Biochemist: What surface does this antibody Fv cover on its target, a stress-response A/B barrel domain-containing protein from Bacillales?

The target sequence is: MYEHLVVFRFNEQYKPGNGEQLVQTLLALKDSIPGIVELTAGVNETEETENIHGYTLGLRVTFSDQEALRKYGPHPAHQHFVGLLEGIIENVVVVDYPVF

The starting design is: VH: QVQLQQWGAGLLKPSETLSLTCAVYGGSLRGYYWSWIRQPPGKGLEWIGEISHSGLADYNPSLKSRVTMSVDTSKNQFSLKVSSVTAADTAVYFCARVDNFWRDMDVWGKGTTVTVSS VL: QSVLTQPPSASGTPGQRVSISCSGSSSHDEGTLVWWYQQLPGTAPKLLIFVNNQRPSGVPDRFSGSKSGTSASLAISGLRSEDEADYYCAAILNITYAYVFGTGTKVTVL

Co-folded model of the target and the binder:
Amino acid sequence: MYEHLVVFRFNEQYKPGNGEQLVQTLLALKDSIPGIVELTAGVNETEETENIHGYTLGLRVTFSDQEALRKYGPHPAHQHFVGLLEGIIENVVVVDYPVF
Amino acid sequence: QVQLQQWGAGLLKPSETLSLTCAVYGGSLRGYYWSWIRQPPGKGLEWIGEISHSGLADYNPSLKSRVTMSVDTSKNQFSLKVSSVTAADTAVYFCARVDNFWRDMDVWGKGTTVTVSS
Amino acid sequence: QSVLTQPPSASGTPGQRVSISCSGSSSHDEGTLVWWYQQLPGTAPKLLIFVNNQRPSGVPDRFSGSKSGTSASLAISGLRSEDEADYYCAAILNITYAYVFGTGTKVTVL
Repeated sequence: MYEHLVVFRFNEQYKPGNGEQLVQTLLALKDSIPGIVELTAGVNETEETENIHGYTLGLRVTFSDQEALRKYGPHPAHQHFVGLLEGIIENVVVVDYPVF
Repeated sequence: QVQLQQWGAGLLKPSETLSLTCAVYGGSLRGYYWSWIRQPPGKGLEWIGEISHSGLADYNPSLKSRVTMSVDTSKNQFSLKVSSVTAADTAVYFCARVDNFWRDMDVWGKGTTVTVSS
Repeated sequence: QSVLTQPPSASGTPGQRVSISCSGSSSHDEGTLVWWYQQLPGTAPKLLIFVNNQRPSGVPDRFSGSKSGTSASLAISGLRSEDEADYYCAAILNITYAYVFGTGTKVTVL
């Protein structure tokens, strides 16, 4: 299996209601995109507030294999989510790794 | 400051195999997809396919039966082969970097002109 | 095969605004996002617009993109002689996931 971890940093145009929409859109990807074993998303609620560095939303996707991960990016449902980042995204950090 | 440098044989006879290579400078193959695009003389752009650093490829369905892409991570290069060429394969061939998240082609090679003679 | 249709040409005089449309021949098959590429004569394409309307660093703000329903548009305001080029839209298809370029528009500065 393959893990895909993403954290999102938003600019000043981001509002609290954006987080709810983004999380719901991300959660819906599990049923829309083939090869997702597990998907979780949520707003950052860490007590380690000095370690947030502006990253307020997280996504974890477990793919069945590396092929499923490769096809995730171009999938229309994922592209719809990317479109919602228009005008509000500042940066993303991505970590991918195999799970044995 | 990533740059792509591409090369390969520019003149082929019908039925030969087209072979092109693209080298990546100032960056790694990892973290991106790598694409080949072609442009026949006076025509538009046609996407050929893309490949990951691990060698997983996806191809234009209209070309899939004749196209193979590969990577050589030790040389930081990726390659295209097109088998059984005809005059219809005459084009300028570009390599490009594809961002995994944004899906844009943000870095391009300068192109290689390939002519298939009659 | 799915085709993104663009007008074959567009023209204007320096300072004018030129718009280029991009529409899918199979509107139910294209994704929701559009990319735009500029190709100056004798050169490789260059990313101009991504995610419908985002400009990469170094692209002047006189280039703007938009998408409404199944149709997308690139606008060039304050047209300059260096804008004389071919312009291509692109999208990702829903069924095949193939990256598809539009038919291309030649912009001429008169």

Structural biologist: It covers a mostly helical patch, with adjoining loops and a little of the sheet. All structures and outcomes here come from comparing computed predictions, not from measurement. HC and LC mark the binder's heavy and light chains, numbered sequentially rather than by an antibody scheme, and unprefixed residues are the target's.

Biochemist: How does the first round, HC F101→L / LC T32→S, fare?

Structural biologist: It ranks lower than the start. HC F101, in CDR-H3, sits in a largely hydrophobic pocket formed by F8, H78, V82, L85 and V92, while LC T32 only grazes Q79 and H80. Leucine may underfill the pocket, but the variant cannot be placed reliably.

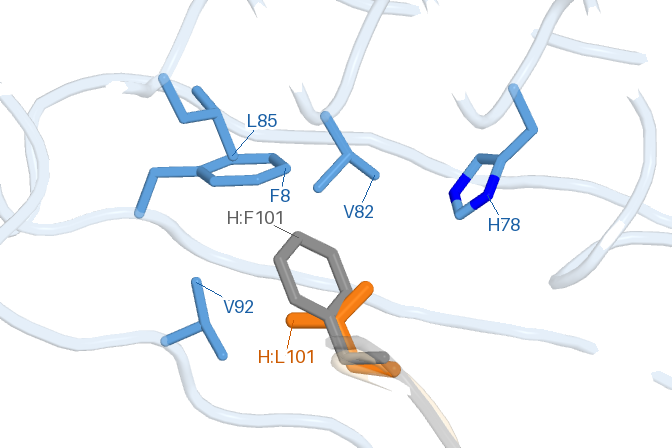
HC F101→L, with the old side chain gray, the new one orange, and target residues F8, H78, V82, L85 and V92 blue. Dashes in these pictures mark polar contacts in a single prediction; a bond that most other predictions lack is treated as absent in the text.

Biochemist: What about HC F101→Y / LC N94→L?

Structural biologist: That also ranks lower. Tyrosine keeps the ring but brings a hydroxyl to a greasy pocket, and leucine replaces a polar CDR-L3 residue lying against P76. Either could be costly, and the new contacts are uncertain.

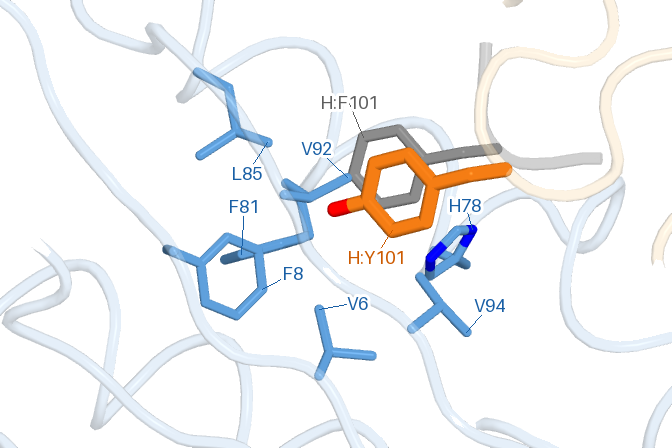
HC F101→Y among target residues including F8, H78, L85 and V92.

Biochemist: And HC Y33→W / LC L33→T?

Structural biologist: It ranks lower than the start. HC Y33 rests against R70, and LC L33 against Q79 and V82. Tryptophan might crowd the arginine, or threonine cover the valine poorly, but there is no trustworthy pose to check.

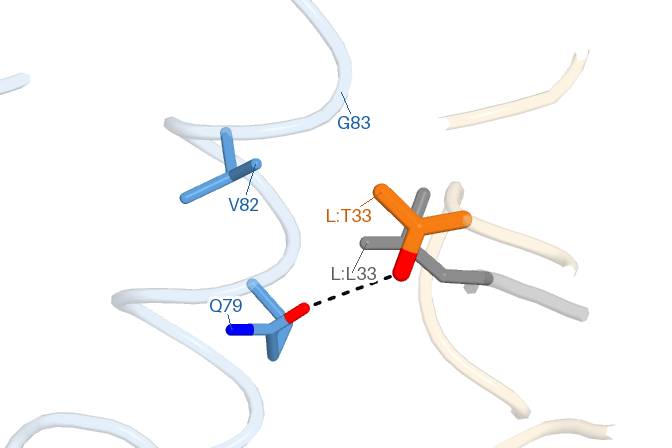
LC L33→T beside target Q79, V82 and G83.

Biochemist: What does HC S54→A / LC N53→D do?

Structural biologist: The ranking is about level, so the start stays. Alanine gives up a hydrogen bond to Q66, aspartate trades one to E86 for a like charge nearby, and HC F101 loses touch with H78. Those apparent losses don't explain a tie, though exposed hydrogen bonds are often worth little because water competes for them.

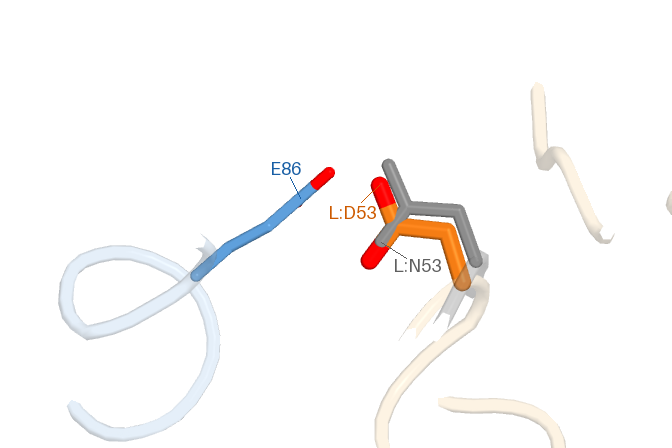
LC N53→D beside target E86.

Biochemist: How about HC L56→S / LC I92→L?

Structural biologist: It ranks about the same, and neither mutation is kept. HC L56 lies against Q66, whereas serine hydrogen-bonds to E67 and touches R70. LC L92 keeps the P74 contact and adds Q79. Meanwhile HC S54 loses its bond to Q66 and HC R103 leaves G73, so gains and losses may cancel.

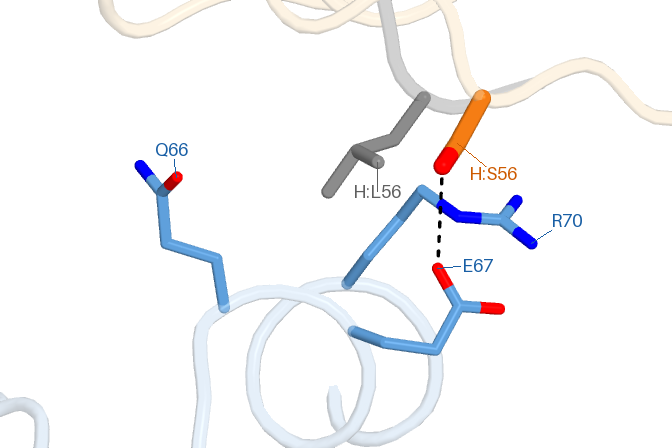
HC L56→S with target Q66, E67 and R70.

Biochemist: What happens with LC Y97→M alone?

Structural biologist: It ranks higher and becomes the best design so far. The tyrosine, in CDR-L3, lies along P74, H75 and P76 and hydrogen-bonds to H75. Methionine touches just P74 and H75, so the contacts don't account for the gain. Perhaps a flexible, unbranched chain follows this loop more comfortably.

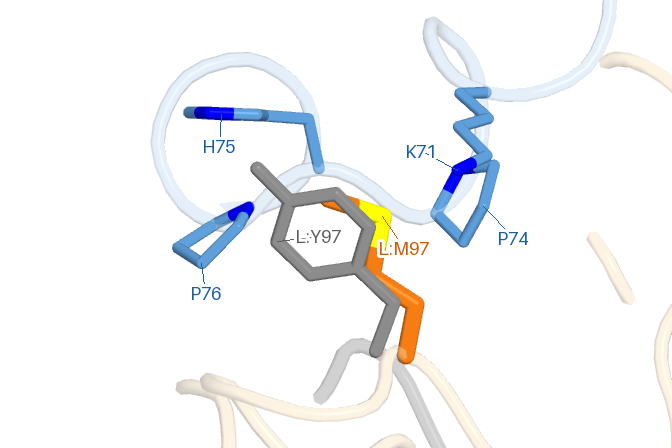
LC Y97→M near target K71, P74, H75 and P76.

Biochemist: On that background, what of HC W102→I / LC G31→Q?

Structural biologist: It ranks far lower. HC W102 spreads over V82, L85, I89 and V92, a hydrophobic surface that isoleucine probably cannot span. LC G31 just brushes Q79, and a side chain there might strain CDR-L1. The variant's placement is too uncertain to test either idea.

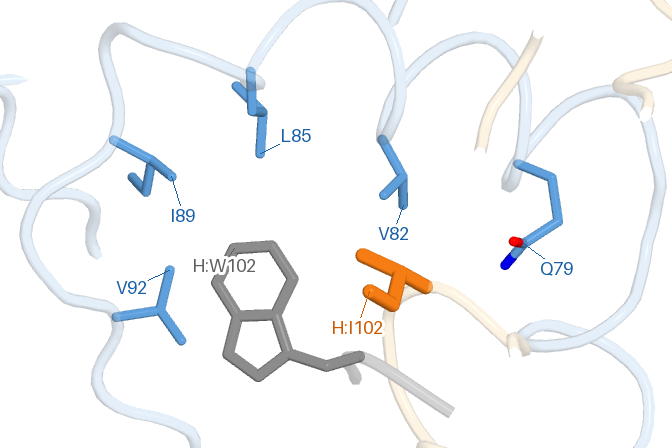
HC W102→I with target Q79, V82, L85, I89 and V92.

Biochemist: And LC I92→M by itself?

Structural biologist: Far lower than the best design so far. Isoleucine here meets P74 and Q79, but methionine only P74. Elsewhere, HC F101 exchanges H78 for V94 and HC R103 leaves G73, while hydrogen bonds appear from HC N100 to D96 and through the backbone between LC L33 and Q79. I infer that the branched isoleucine helps seat the neighbouring loops.

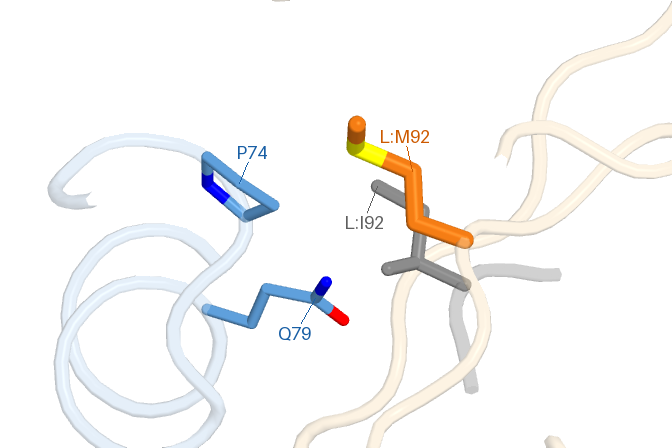
LC I92→M beside target P74 and Q79.

Biochemist: Where does LC N53→T / LC Q54→M land?

Structural biologist: It ranks higher, and both CDR-L2 mutations carry forward. Threonine preserves the asparagine's hydrogen bond and packing with E86. The glutamine only skims E86 and G87, whereas methionine settles against I89. That hydrophobic contact is a plausible reason, although this round doesn't separate the mutations.

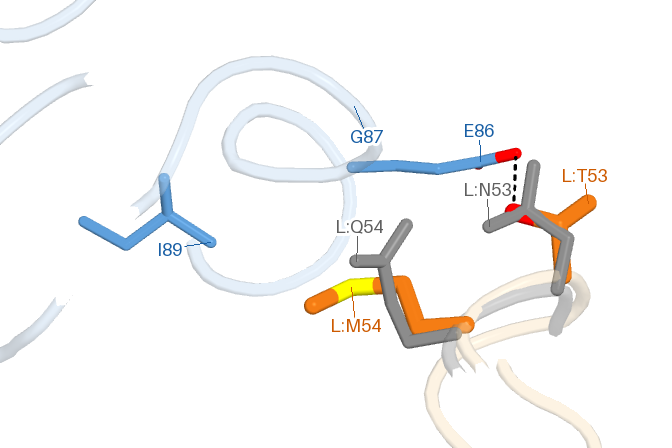
LC N53→T / LC Q54→M with target E86, G87 and I89.

Biochemist: What about HC S52→W / LC V51→H?

Structural biologist: That pair ranks far lower. HC S52 sits at the fringe of R70, and LC V51 rests on V82. Both replacements are larger, and histidine brings polarity to a hydrophobic contact. Crowding seems likely, but no dependable pose emerges.

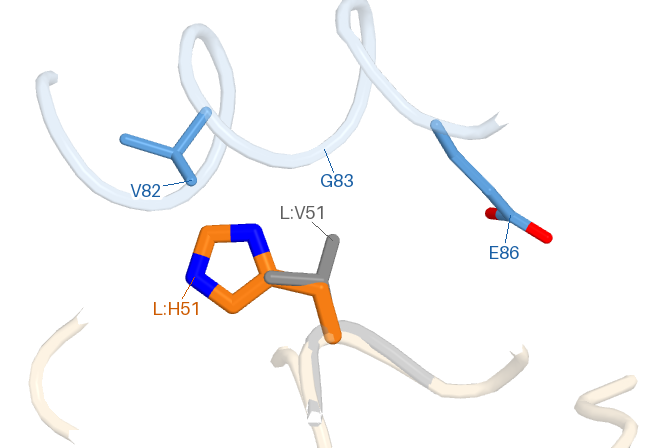
LC V51→H, laid onto the earlier design's pose, with target V82, G83 and E86.

Biochemist: And HC S52→A / LC T32→A?

Structural biologist: It ranks lower. The serine's contact with R70 is marginal, as is the threonine's with Q79 and H80, and neither alanine consistently reaches the target. Such small losses explain little, though the hydroxyls might help shape their own loops.

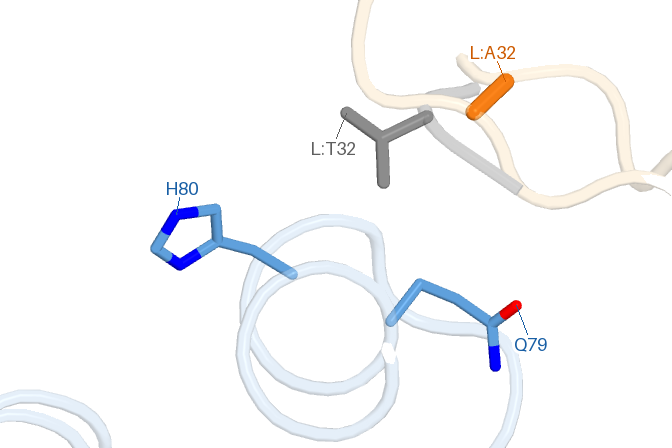
LC T32→A near target Q79 and H80.

Biochemist: How does HC D58→W / LC L33→E compare?

Structural biologist: It ranks far lower. HC D58 forms a salt bridge with R70, which tryptophan cannot do, and glutamate puts a charge where leucine covers Q79 and V82. Both look unfavorable chemically, but the new arrangement is unresolved.

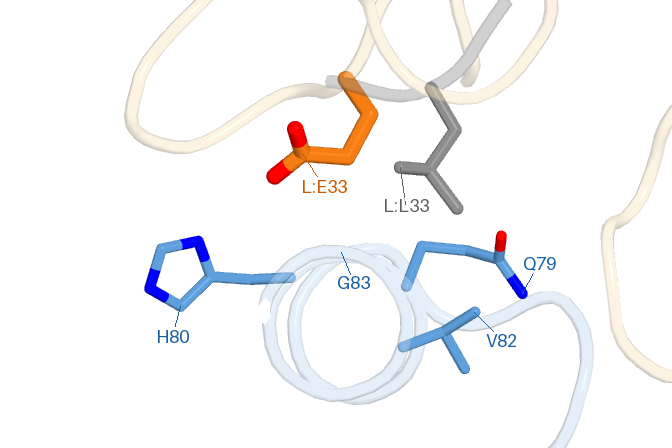
LC L33→E with target Q79, H80, V82 and G83.

Biochemist: What comes of HC A57→G / LC T53→R?

Structural biologist: This round ranks lower. Glycine, like alanine, hardly reaches R70. Arginine replaces the hydrogen bond to E86 with a salt bridge, but HC L56 loses its contact with R70. Glycine may loosen CDR-H2, or the salt bridge may not repay the cost of ordering a long side chain.

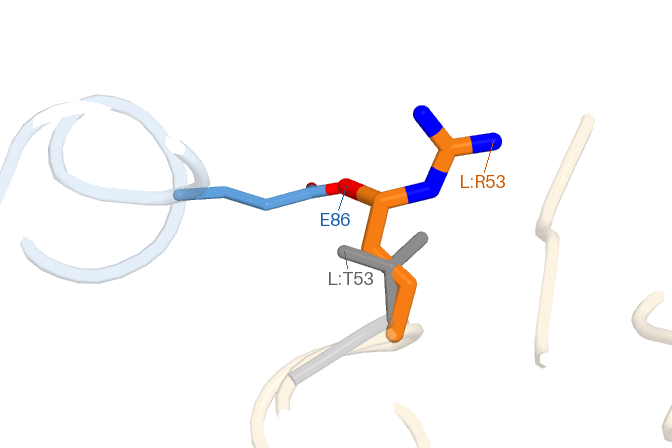
LC T53→R beside target E86.

Biochemist: And HC Y33→H / LC T53→S?

Structural biologist: It ranks higher, so both join the best design so far. Histidine lies against R70 as tyrosine does, and serine keeps the hydrogen bond and packing with E86. The gains are next door, where HC S52 now presses against R70 and LC N52 hydrogen-bonds to E86. Smaller side chains may let their neighbours approach, though neither mutation can be credited alone.

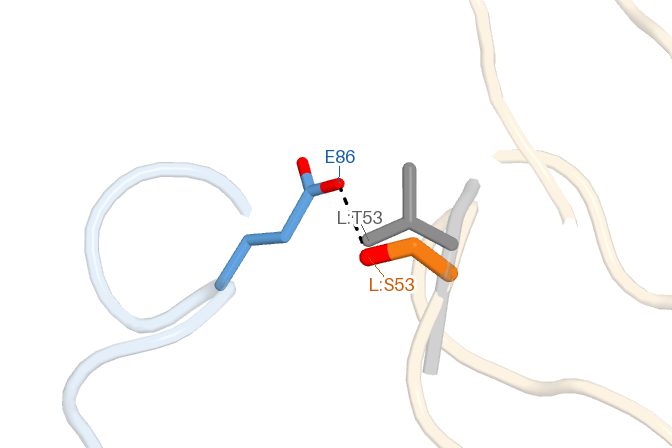
LC T53→S beside target E86.

Biochemist: From there, what does HC F101→L / LC L33→V give?

Structural biologist: A far lower ranking. Of the whole pocket, HC L101 retains only V92. LC V33 loses V82 and merely grazes Q79 and G83. HC R103 and LC M97 also come away from P74, although LC N52 gains packing with E86 and LC I92 with Q79. Hydrophobic character apparently isn't enough without the reach.

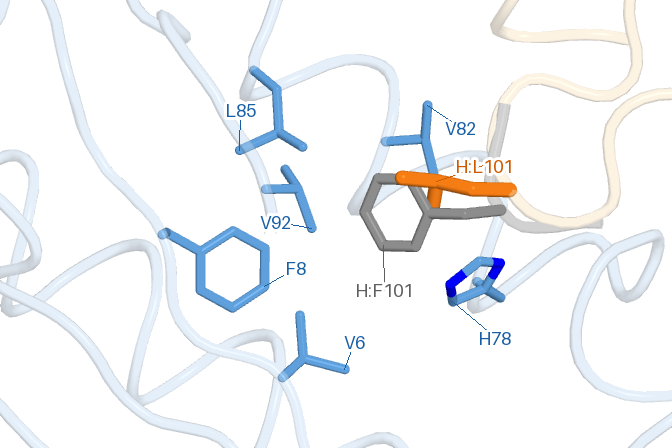
HC F101→L among target V6, F8, H78, V82, L85 and V92.

Biochemist: What about HC D58→Q / LC M97→I?

Structural biologist: It ranks far lower. The salt bridge to R70 becomes a hydrogen bond, and isoleucine touches only P74 where methionine now spans P74, H75 and P76. HC L56 also loses R70, and LC V51 loses E86. The missing charge and the shorter, branched chain could both contribute.

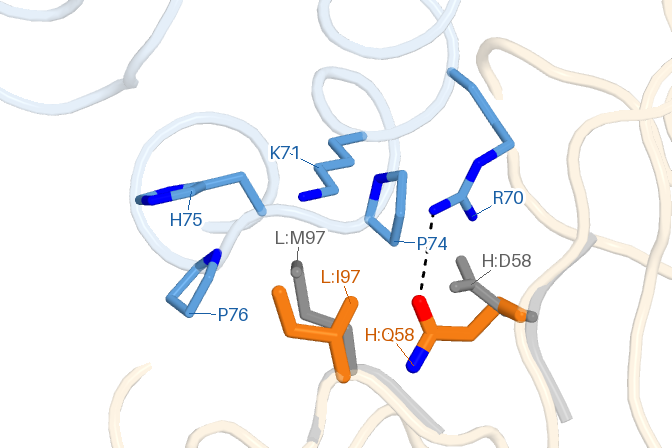
HC D58→Q / LC M97→I with target R70, K71, P74, H75 and P76.

Biochemist: And HC D58→Y / LC S53→R?

Structural biologist: Again far lower. Tyrosine lies against R70 without pairing with its charge, while arginine swaps serine's hydrogen bond for a salt bridge to E86. HC S52 slips from R70 and LC V51 from E86. A charge pair at E86 seems not to make up for one lost at R70.

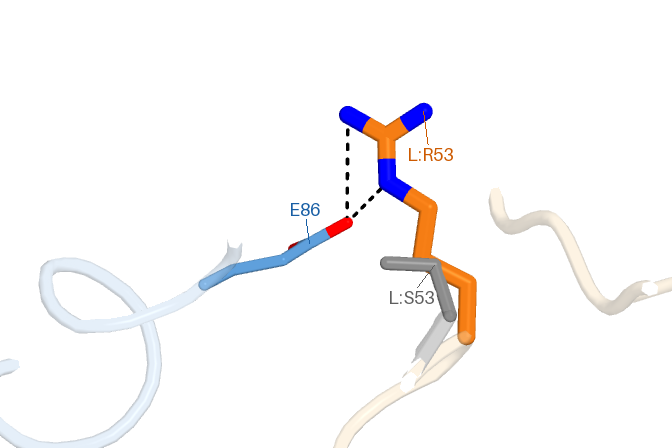
LC S53→R beside target E86.

Biochemist: How does LC N52→H / LC I92→Y fare?

Structural biologist: It ranks far lower. Histidine loses the hydrogen bond to E86, and tyrosine, for all its bulk, still touches only P74. HC S52 loses R70, HC F101 loses H78 and HC W102 loses V92, suggesting that the larger residues disturb how the whole Fv sits.

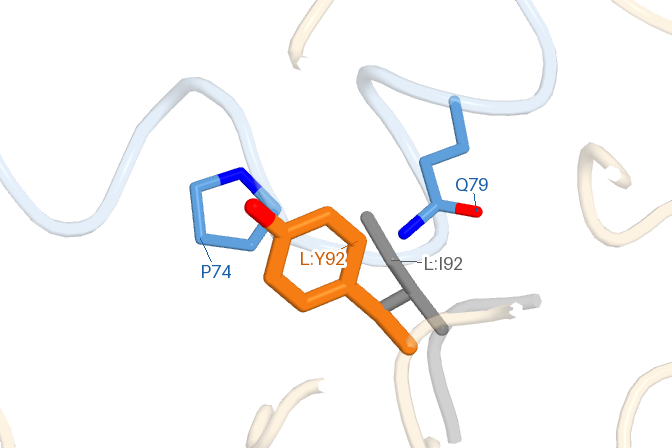
LC I92→Y beside target P74 and Q79.

Biochemist: Which design ranks highest overall?

Structural biologist: The one carrying HC Y33→H / LC N53→S / LC Q54→M / LC Y97→M. It ranks far higher than the start, and its interface is predicted with confidence.

Its sequence is: VH: QVQLQQWGAGLLKPSETLSLTCAVYGGSLRGYHWSWIRQPPGKGLEWIGEISHSGLADYNPSLKSRVTMSVDTSKNQFSLKVSSVTAADTAVYFCARVDNFWRDMDVWGKGTTVTVSS VL: QSVLTQPPSASGTPGQRVSISCSGSSSHDEGTLVWWYQQLPGTAPKLLIFVNSMRPSGVPDRFSGSKSGTSASLAISGLRSEDEADYYCAAILNITMAYVFGTGTKVTVL

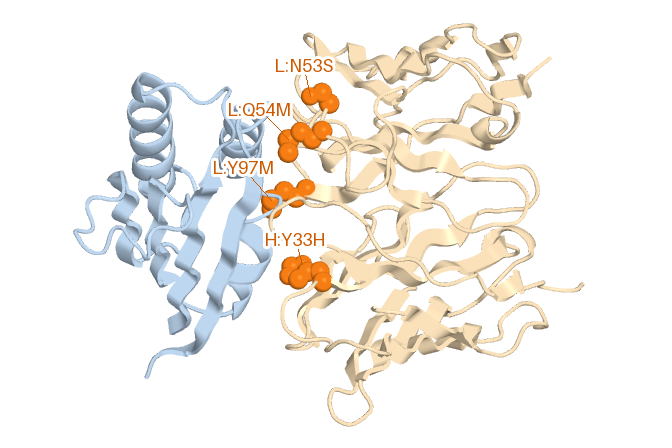
The whole final complex, with the target pale blue, the binder pale orange and side chains that differ from the start as orange spheres.

Biochemist: So what does this target want from a binder?

Structural biologist: The predictions favor a hydrophobic centre, with HC F101 in the pocket around F8, H78 and V92, HC W102 across V82, L85 and I89, and aliphatic LC L33 and LC V51 against V82. At R70 they favor a negative charge from HC D58, flanked by HC H33, HC S52 and HC L56. At E86 they favor short hydrogen-bonding residues, LC N52 and LC S53, with LC M54 reaching I89. Along the P74 loop they favor flexible LC M97 and branched LC I92, the only positions tested by single mutations.

Since the other evidence comes from pairs, the cautions are less certain. The predictions disfavor shrinking the central hydrophobic residues or making them polar, removing the charge at HC 58, putting arginine at LC 53, and adding bulky rings at HC 52, LC 51, LC 52 or LC 92.